Q: The target is a PaaI family thioesterase from Bacillales: MLYQDAQRTDMLRKKALLNELYDNIERCSIEELELLKHLTNSLNKTRGSGFHFLGHSLGIEWVAENEAVMHLGLHNENRYGHAQGGALYTLADVTIAKQIIDKLPDDKNVYTLEMKMNYFKPGHGGQLHAKSSILHWGRKTVVGECDILDESEELVAKAIGTFYVARKRV

The starting nanobody, numbered sequentially along its chain, is: QVQLQESGGGLVQPGGSLRLSCAASGTGPELYSMGWYRQAPGKERELVASITRTLVTKYAESVEGRFTISRDNVKNTLYLQMNSLKPEDTAMYYCRDLNRSSWGQGTQVTVSS

Structure prediction before any mutation:
């Protein structure tokens, strides 16, 4: 396939995808359009930052090395309008990991080995706050915890996990 | 990538005010969660204030009520309004993009009695 023909093929495929997306978007409610807007904004944030699409799409934003907020909405709530349990798990995981990675040299990375979360009450409201702390910094492993609080500063969930520190692979 | 440049530091009397600015430049990337940090001689660097793109703010207890963080997303500029300054506020002040671990070069604030 000639290079110029490949570019034309990609342009035609992109056009077809855009037409399909346009038709789907026209059928959306206002609420569904706000969700799509959130998702496309999350793609833009991923391209412009070091934080992954899952975190952005869940509405996670950093407020400190050991603190994050997660905005609640259609993107991360269950059918009852409460924060989905897996979203809370991800919030805790990334908050602990950020506190660890921010203290590491650039040639090191952090991996979750295990994490347990206890859910104490439904997460609801406008946003939830995650606060992490390091319980033990070993040679190769770090033990951390994360509290997830509502806007009244009441505990919604708590995680504890073990993380592995290793050299980044080439 | 994003390049961060602090300005607005200087020498001021106790009770005075300063406004720090952090200008972001470079191709493409927009500012997300941003923070002001400070480091006094012999001390660890500490978070002073932070602000998310959605304008959620956090302040250190030592500065709450006296400092105000703000941002201009059109100009890609972060600000720290510092009022009622105390000698304890003397430090090198840095801005940081919390999403990219990018740091500025710092601007010195000196509050002398």
């Amino acid at each position: 396939m000639l290079y110029q023909d490949a570019q034309r093929t990609d342009m035609l495929r992109k056009k077809a995808l855009l037409n399909e997306l346009y038709d789907n978007i026209e059928r959306c409610s206002i609420e569904e359009l706000e969700l799509l807007k959130h998702l496309t904004n999350s793609l833009n944030k991923t391209r412009g930052s070091g934080f992954h699409f899952l975190g952005h799409s869940l509405g996670i934003e950093w407020v400190a090395e050991n603190e994050a907020v997660m905005h609640l909405g259609l993107h991360n709530e269950n059918r009852y309008g409460h924060a989905q349990g897996g979203a809370l798990y991800t919030l805790a995981d990334v908050t602990i990991a950020k506190q660890i990675i921010d203290k590491l040299p650039d040639d090191k990375n952090v991996y979750t080995l295990e994490m347990k979360m206890n859910y104490f009450k439904p997460g609801h409201g406008g946003q939830l706050h995650a606060k992490s702390s390091i319980l033990h910094w070993g040679r190769k492993t770090v033990v951390g915890e994360c509290d997830i609080l509502d806007e009244s500063e009441e505990l919604v969930a708590k995680a504890i996990g073990t993380f592995y520190v290793a050299r980044k692979r080439v | 990538q994003v390049q961060l440049q602090e300005s607005g530091g200087g020498l001021v009397q106790p009770g005075g005010s300063l406004r720090l600015s952090c200008a972001a430049s470079g191709t493409g990337p927009e500012l997300y969660s941003m923070g002001w940090y400070r480091q006094a001689p012999g001390k660890e660097r500490e978070l002073v204030a932070s602000i998310t793109r959605t304008l959620v703010t956090k302040y250190a207890e030592s500065v709450e009520g006296r400092f105000t963080i703000s941002r201009d997303n059109v100009k890609n500029t972060l600000y720290l309004q510092m009022n009622s300054l105390k000698p304890e506020d003397t430090a090198m002040y840095y801005c940081r993009d919390l999403n990219r671990s990018s740091w500025g070069q710092g601007t010195q604030v000196t509050v002398s009695s």

A: All structures and binding effects described here come from a prediction model, not from laboratory measurement.

Q: How would a binder differing only by Ser33→Arg, in CDR1, compare in affinity?

A: Its predicted affinity is far lower. Ser33 lies against the target's Trp62 and hydrogen-bonds to its backbone. With arginine, the model cannot place the binder reliably, perhaps because the long side chain has no room so close to that strand.

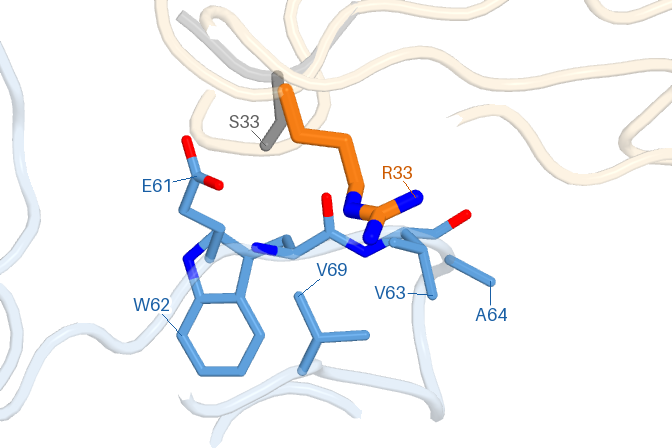
Ser33→Arg overlaid on the earlier pose near target Glu61, Trp62 and Val63, with the old side chain gray, the new one orange and target residues blue. These views use one predicted model apiece and draw its polar contacts as dashes; a bond that most other predictions lack is treated as absent in the text.

Q: What would you expect from Thr52→Leu/Thr54→Ser in CDR2?

A: Expect much weaker binding. Both threonines hydrogen-bond to the target's Glu61, and Thr54 also bonds to its His71. No dependable complex emerges. Leucine lacks the hydroxyl that serine keeps, making it the likelier cause, but this design cannot separate the two.

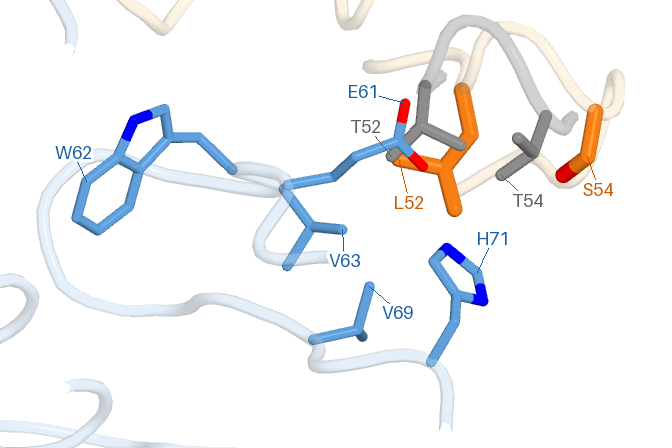
Thr52→Leu/Thr54→Ser near target Glu61 and His71.

Q: What is the expected outcome of Tyr32→Gly in CDR1?

A: Binding is likely improved. Tyr32 rests on the target's Lys45, Gly48 and Ser49, whereas glycine makes no lasting contact, so the contacts do not explain the gain. This design becomes the baseline.

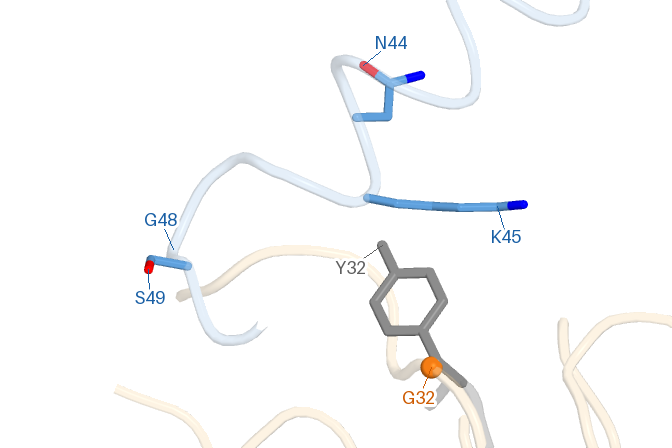
Tyr32→Gly beside target Lys45, Gly48 and Ser49.

Q: Would Ser33→Arg disrupt binding on this baseline?

A: Yes, severely, the model predicts. Serine's hydrogen bond to the backbone of target Trp62 again gives way to an uncertain pose. Removing the neighbouring tyrosine apparently does not make room for arginine.

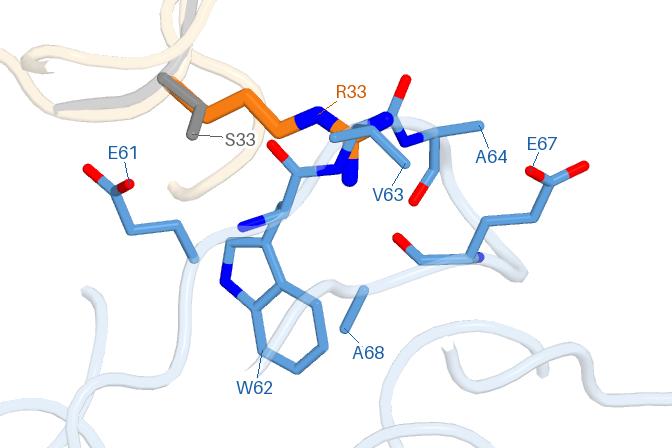
Ser33→Arg overlaid on the earlier pose near target Trp62, Val63 and Ala64.

Q: How does Leu98→Gln in CDR3 alter recognition of the target?

A: Predicted recognition worsens sharply. The binder's Leu98 sits on the target's Trp62, Val63 and Ala64, and its backbone hydrogen-bonds to the target's Lys98. Glutamine yields no trustworthy pose, plausibly because a polar amide is a poor partner for this hydrophobic patch.

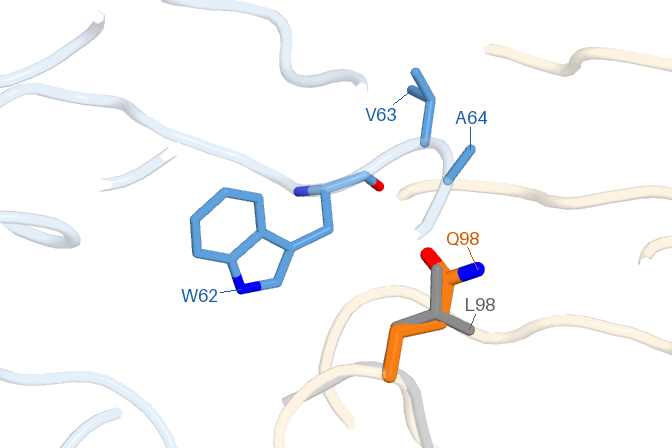
Leu98→Gln overlaid on the earlier pose at target Trp62, Val63 and Ala64.

Q: After Leu98→Tyr, does the binder bind more or less avidly?

A: Less avidly, the model suggests. Tyrosine keeps the contacts with target Trp62 and Ala64 and the backbone bond to target Lys98, but loses Val63. The binder's Asn99 also loses a hydrogen bond to Trp62. A ring seems to suit the patch better than glutamine, yet less well than leucine's branched shape.

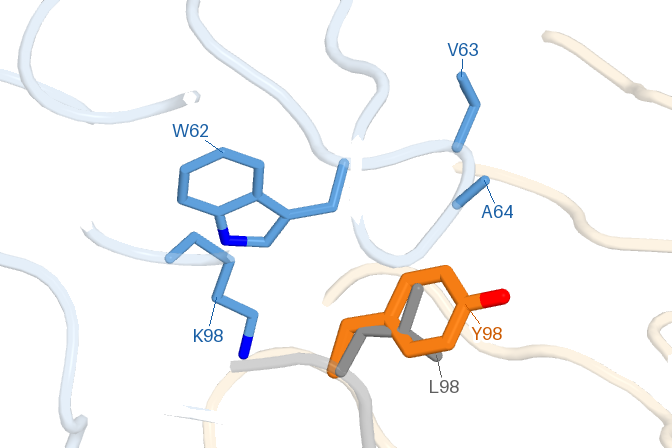
Leu98→Tyr among target Trp62, Val63, Ala64 and Lys98.

Q: How would affinity compare with only Thr52→Lys changed in CDR2?

A: It is predicted to be much lower. Thr52 touches and hydrogen-bonds to the target's Glu61. Lysine could in principle pair with that acid, but the model finds no convincing arrangement. The site probably needs a short hydroxyl side chain more than an opposite charge.

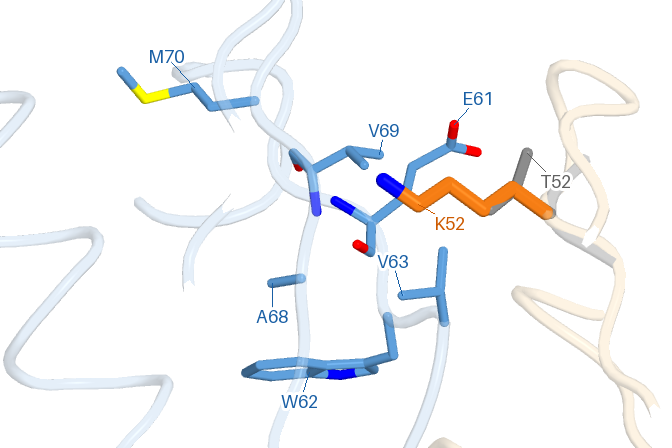
Thr52→Lys overlaid on the earlier pose near target Glu61, Val63 and Val69.

Q: What would you expect if Lys58→Tyr were applied in CDR2?

A: Expect weaker binding. Lys58 lies along the target's Val63, Ala64 and Glu67, forming a salt bridge with Glu67, while tyrosine retains only Val63. Elsewhere, the binder's Arg96 loses its salt bridge to target Asp102, and its Leu98 leaves Ala64. The lost charge pairs probably contribute to the decline.

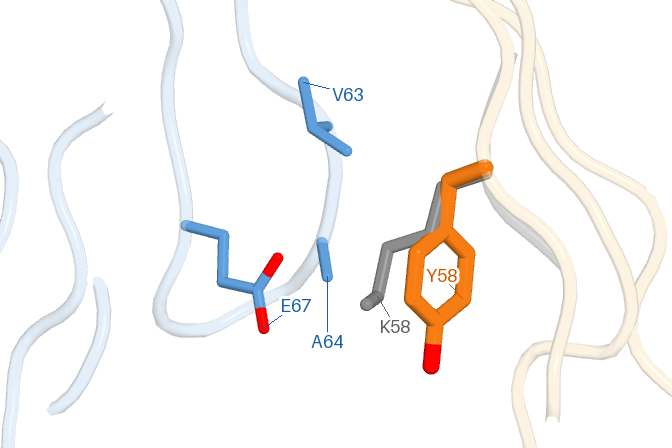
Lys58→Tyr beside target Val63, Ala64 and Glu67.

Q: How should Gly28→Asn/Thr54→Ser, in CDR1 and CDR2, fare against the baseline?

A: Predicted binding improves, and both mutations are carried forward. Gly28 has no steady contact, and asparagine only grazes the target's Arg47. Ser54 keeps threonine's hydrogen bonds to target Glu61 and His71 and adds one to Glu61 through its own backbone. Neither mutation can be credited alone, though serine's acceptance here further implicates Leu52 in the earlier pair.

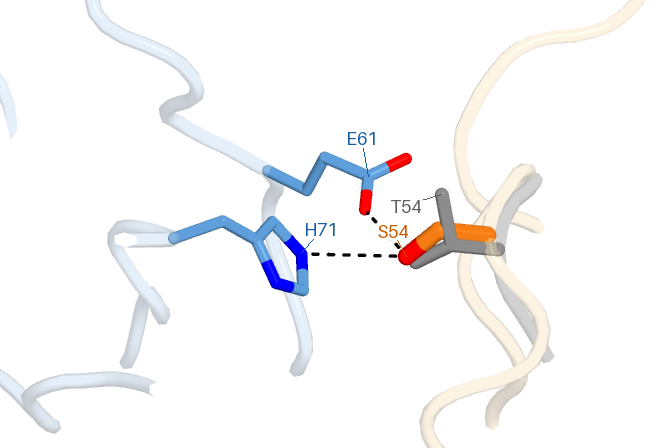
Thr54→Ser with target Glu61 and His71.

Q: Would Ser54→Arg disrupt binding?

A: Yes, the predicted loss is large. Serine bonds to the target's Glu61 and His71, whereas arginine leaves the binder's placement unresolved. As at position 52, a long positive side chain seems unable to replace a compact hydroxyl beside Glu61.

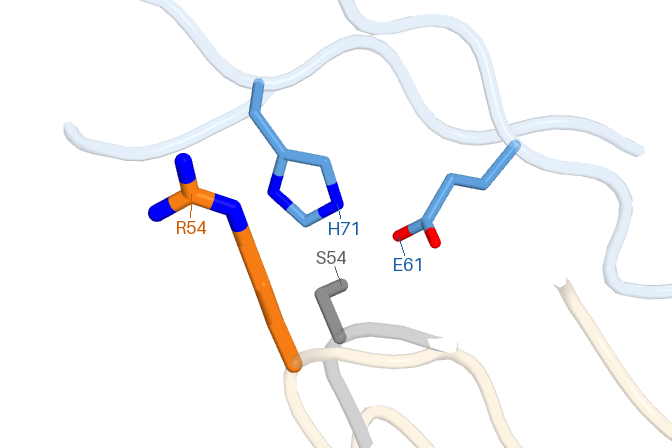
Ser54→Arg near target Glu61 and His71.

Q: How does Arg96→Glu in CDR3 affect recognition?

A: Recognition becomes far worse in the prediction. Arg96 forms salt bridges with the target's Glu65 and Asp102, despite the like charge of target Lys98 nearby. Glutamate gives no credible complex, presumably because it puts a negative charge between those acids.

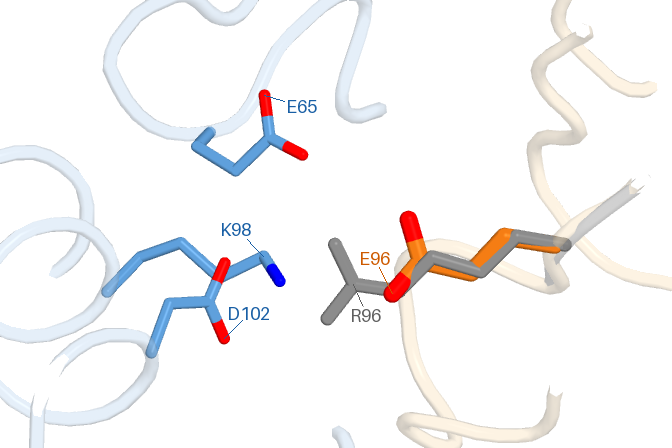
Arg96→Glu overlaid on the earlier pose among target Glu65, Lys98 and Asp102.

Q: With Arg53→Glu in CDR2, is the target bound more or less avidly?

A: More avidly, according to the model. Arg53 sits near the target's positive Lys45. Glutamate settles against that lysine and keeps the backbone hydrogen bond to target Glu61, though it now shares that residue's charge. The binder's Ser101 gains hydrogen bonds to target Lys98 and Asp102, while its Leu47 and Lys58 leave Ala64. Relieving repulsion with Lys45 may explain the gain. This is the new baseline.

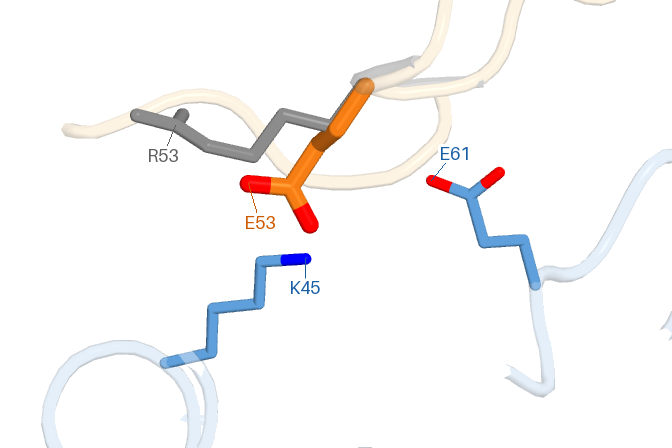
Arg53→Glu with target Lys45 and Glu61.

Q: Imagine changing only Arg96→Trp. How would affinity compare?

A: Computed affinity is lower. Tryptophan merely brushes the target's Glu65 and Asp102, where arginine forms salt bridges. The binder's Lys58 and Leu98 regain contact with target Ala64, apparently without compensating. Together with the glutamate result, this suggests the site prefers a positive charge and copes better with a neutral residue than a negative one.

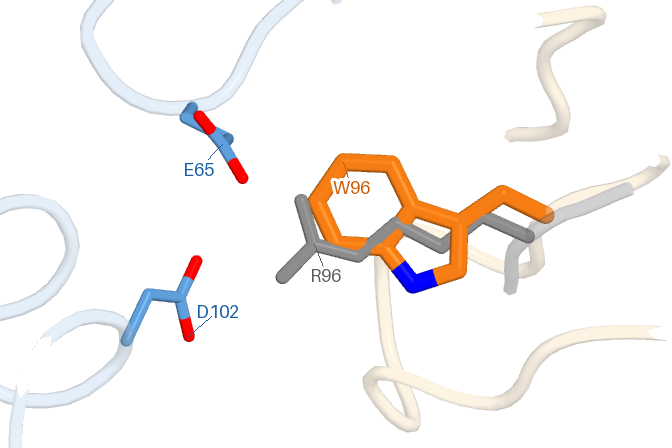
Arg96→Trp beside target Glu65 and Asp102.

Q: What would you expect from Ser50→Trp in CDR2?

A: Expect far weaker binding. Ser50 touches the target's Val63 and hydrogen-bonds to its backbone. Tryptophan bonds to the backbone of target Trp62 instead and leans on both residues. These contacts do not account for so large a drop, though the bulky ring may strain the fit along the strand.

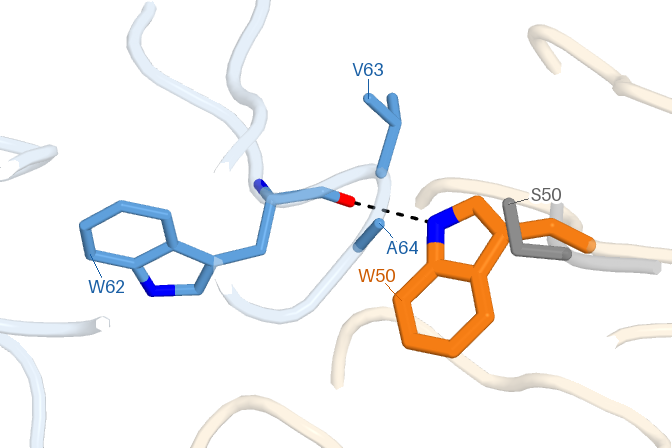
Ser50→Trp against target Trp62, Val63 and Ala64.

Q: What is the expected outcome of Gly32→Tyr relative to the baseline?

A: Binding is likely improved, and the tyrosine stays. It covers the target's Lys45, Gly48 and Ser49, where glycine makes no lasting contact. The binder's Asn28 gains a hydrogen bond to the Gly48 backbone, its Glu53 forms a salt bridge with Lys45, and its Asn99 rests on target Trp62. Since removing this tyrosine helped earlier, its value seems to depend on the intervening mutations, possibly Asn28 and Glu53.

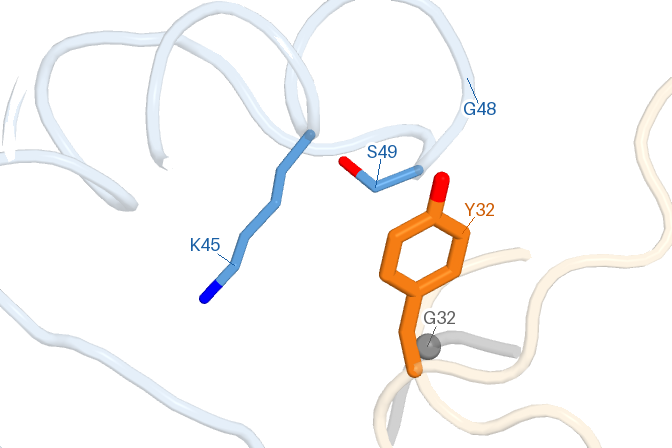
Gly32→Tyr beside target Lys45, Gly48 and Ser49.

Q: Would Asn28→Tyr in CDR1 disrupt binding?

A: No, predicted binding is about the same. Tyrosine trades asparagine's hydrogen bond to the backbone of target Gly48 for one to the Arg47 backbone, and lies against both residues. However, the binder's Tyr32 stops packing on Gly48, and its Glu53 on target Lys45. Gains and losses may cancel, and the baseline keeps Asn28.

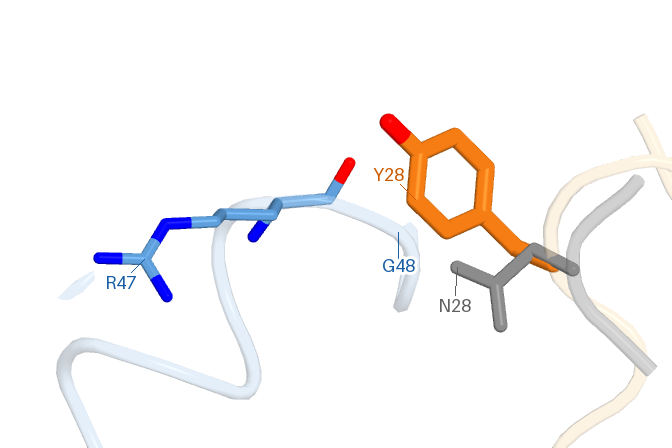
Asn28→Tyr near target Arg47 and Gly48.

Q: Which design is best overall?

A: The one carrying Gly28→Asn/Arg53→Glu/Thr54→Ser, with Tyr32 restored. It is predicted to bind far better than the start, with a confidently modelled interface. Its sequence is: QVQLQESGGGLVQPGGSLRLSCAASGTNPELYSMGWYRQAPGKERELVASITESLVTKYAESVEGRFTISRDNVKNTLYLQMNSLKPEDTAMYYCRDLNRSSWGQGTQVTVSS

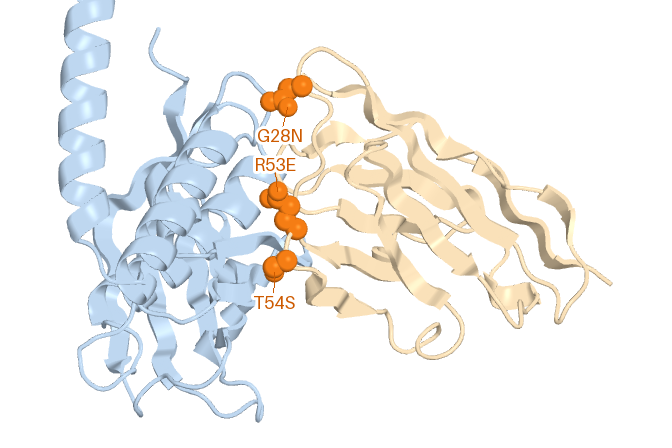
The final complex, with the target pale blue, the binder pale orange and side chains that differ from the start as orange spheres.

Q: What does this target want from a binder?

A: The predictions favor small hydroxyl side chains along the target strand from Glu61 to Val63: the binder's Ser33 and Ser50 bond to its backbone, and Thr52 and Ser54 to Glu61. Binder position 98 does best with leucine on the target's Trp62 and Val63.

They also favor matched charges, with the binder's Arg96 at target Glu65 and Asp102, Lys58 at Glu67, and Glu53 at Lys45. Binder Tyr32 helps in the final setting, while position 28 accepts asparagine or tyrosine.

The changes to avoid, by these predictions, are long or bulky side chains at binder positions 33, 50, 52 and 54, even positive ones facing Glu61, along with glutamine or tyrosine at 98 and loss of the positive charge at 58 or 96.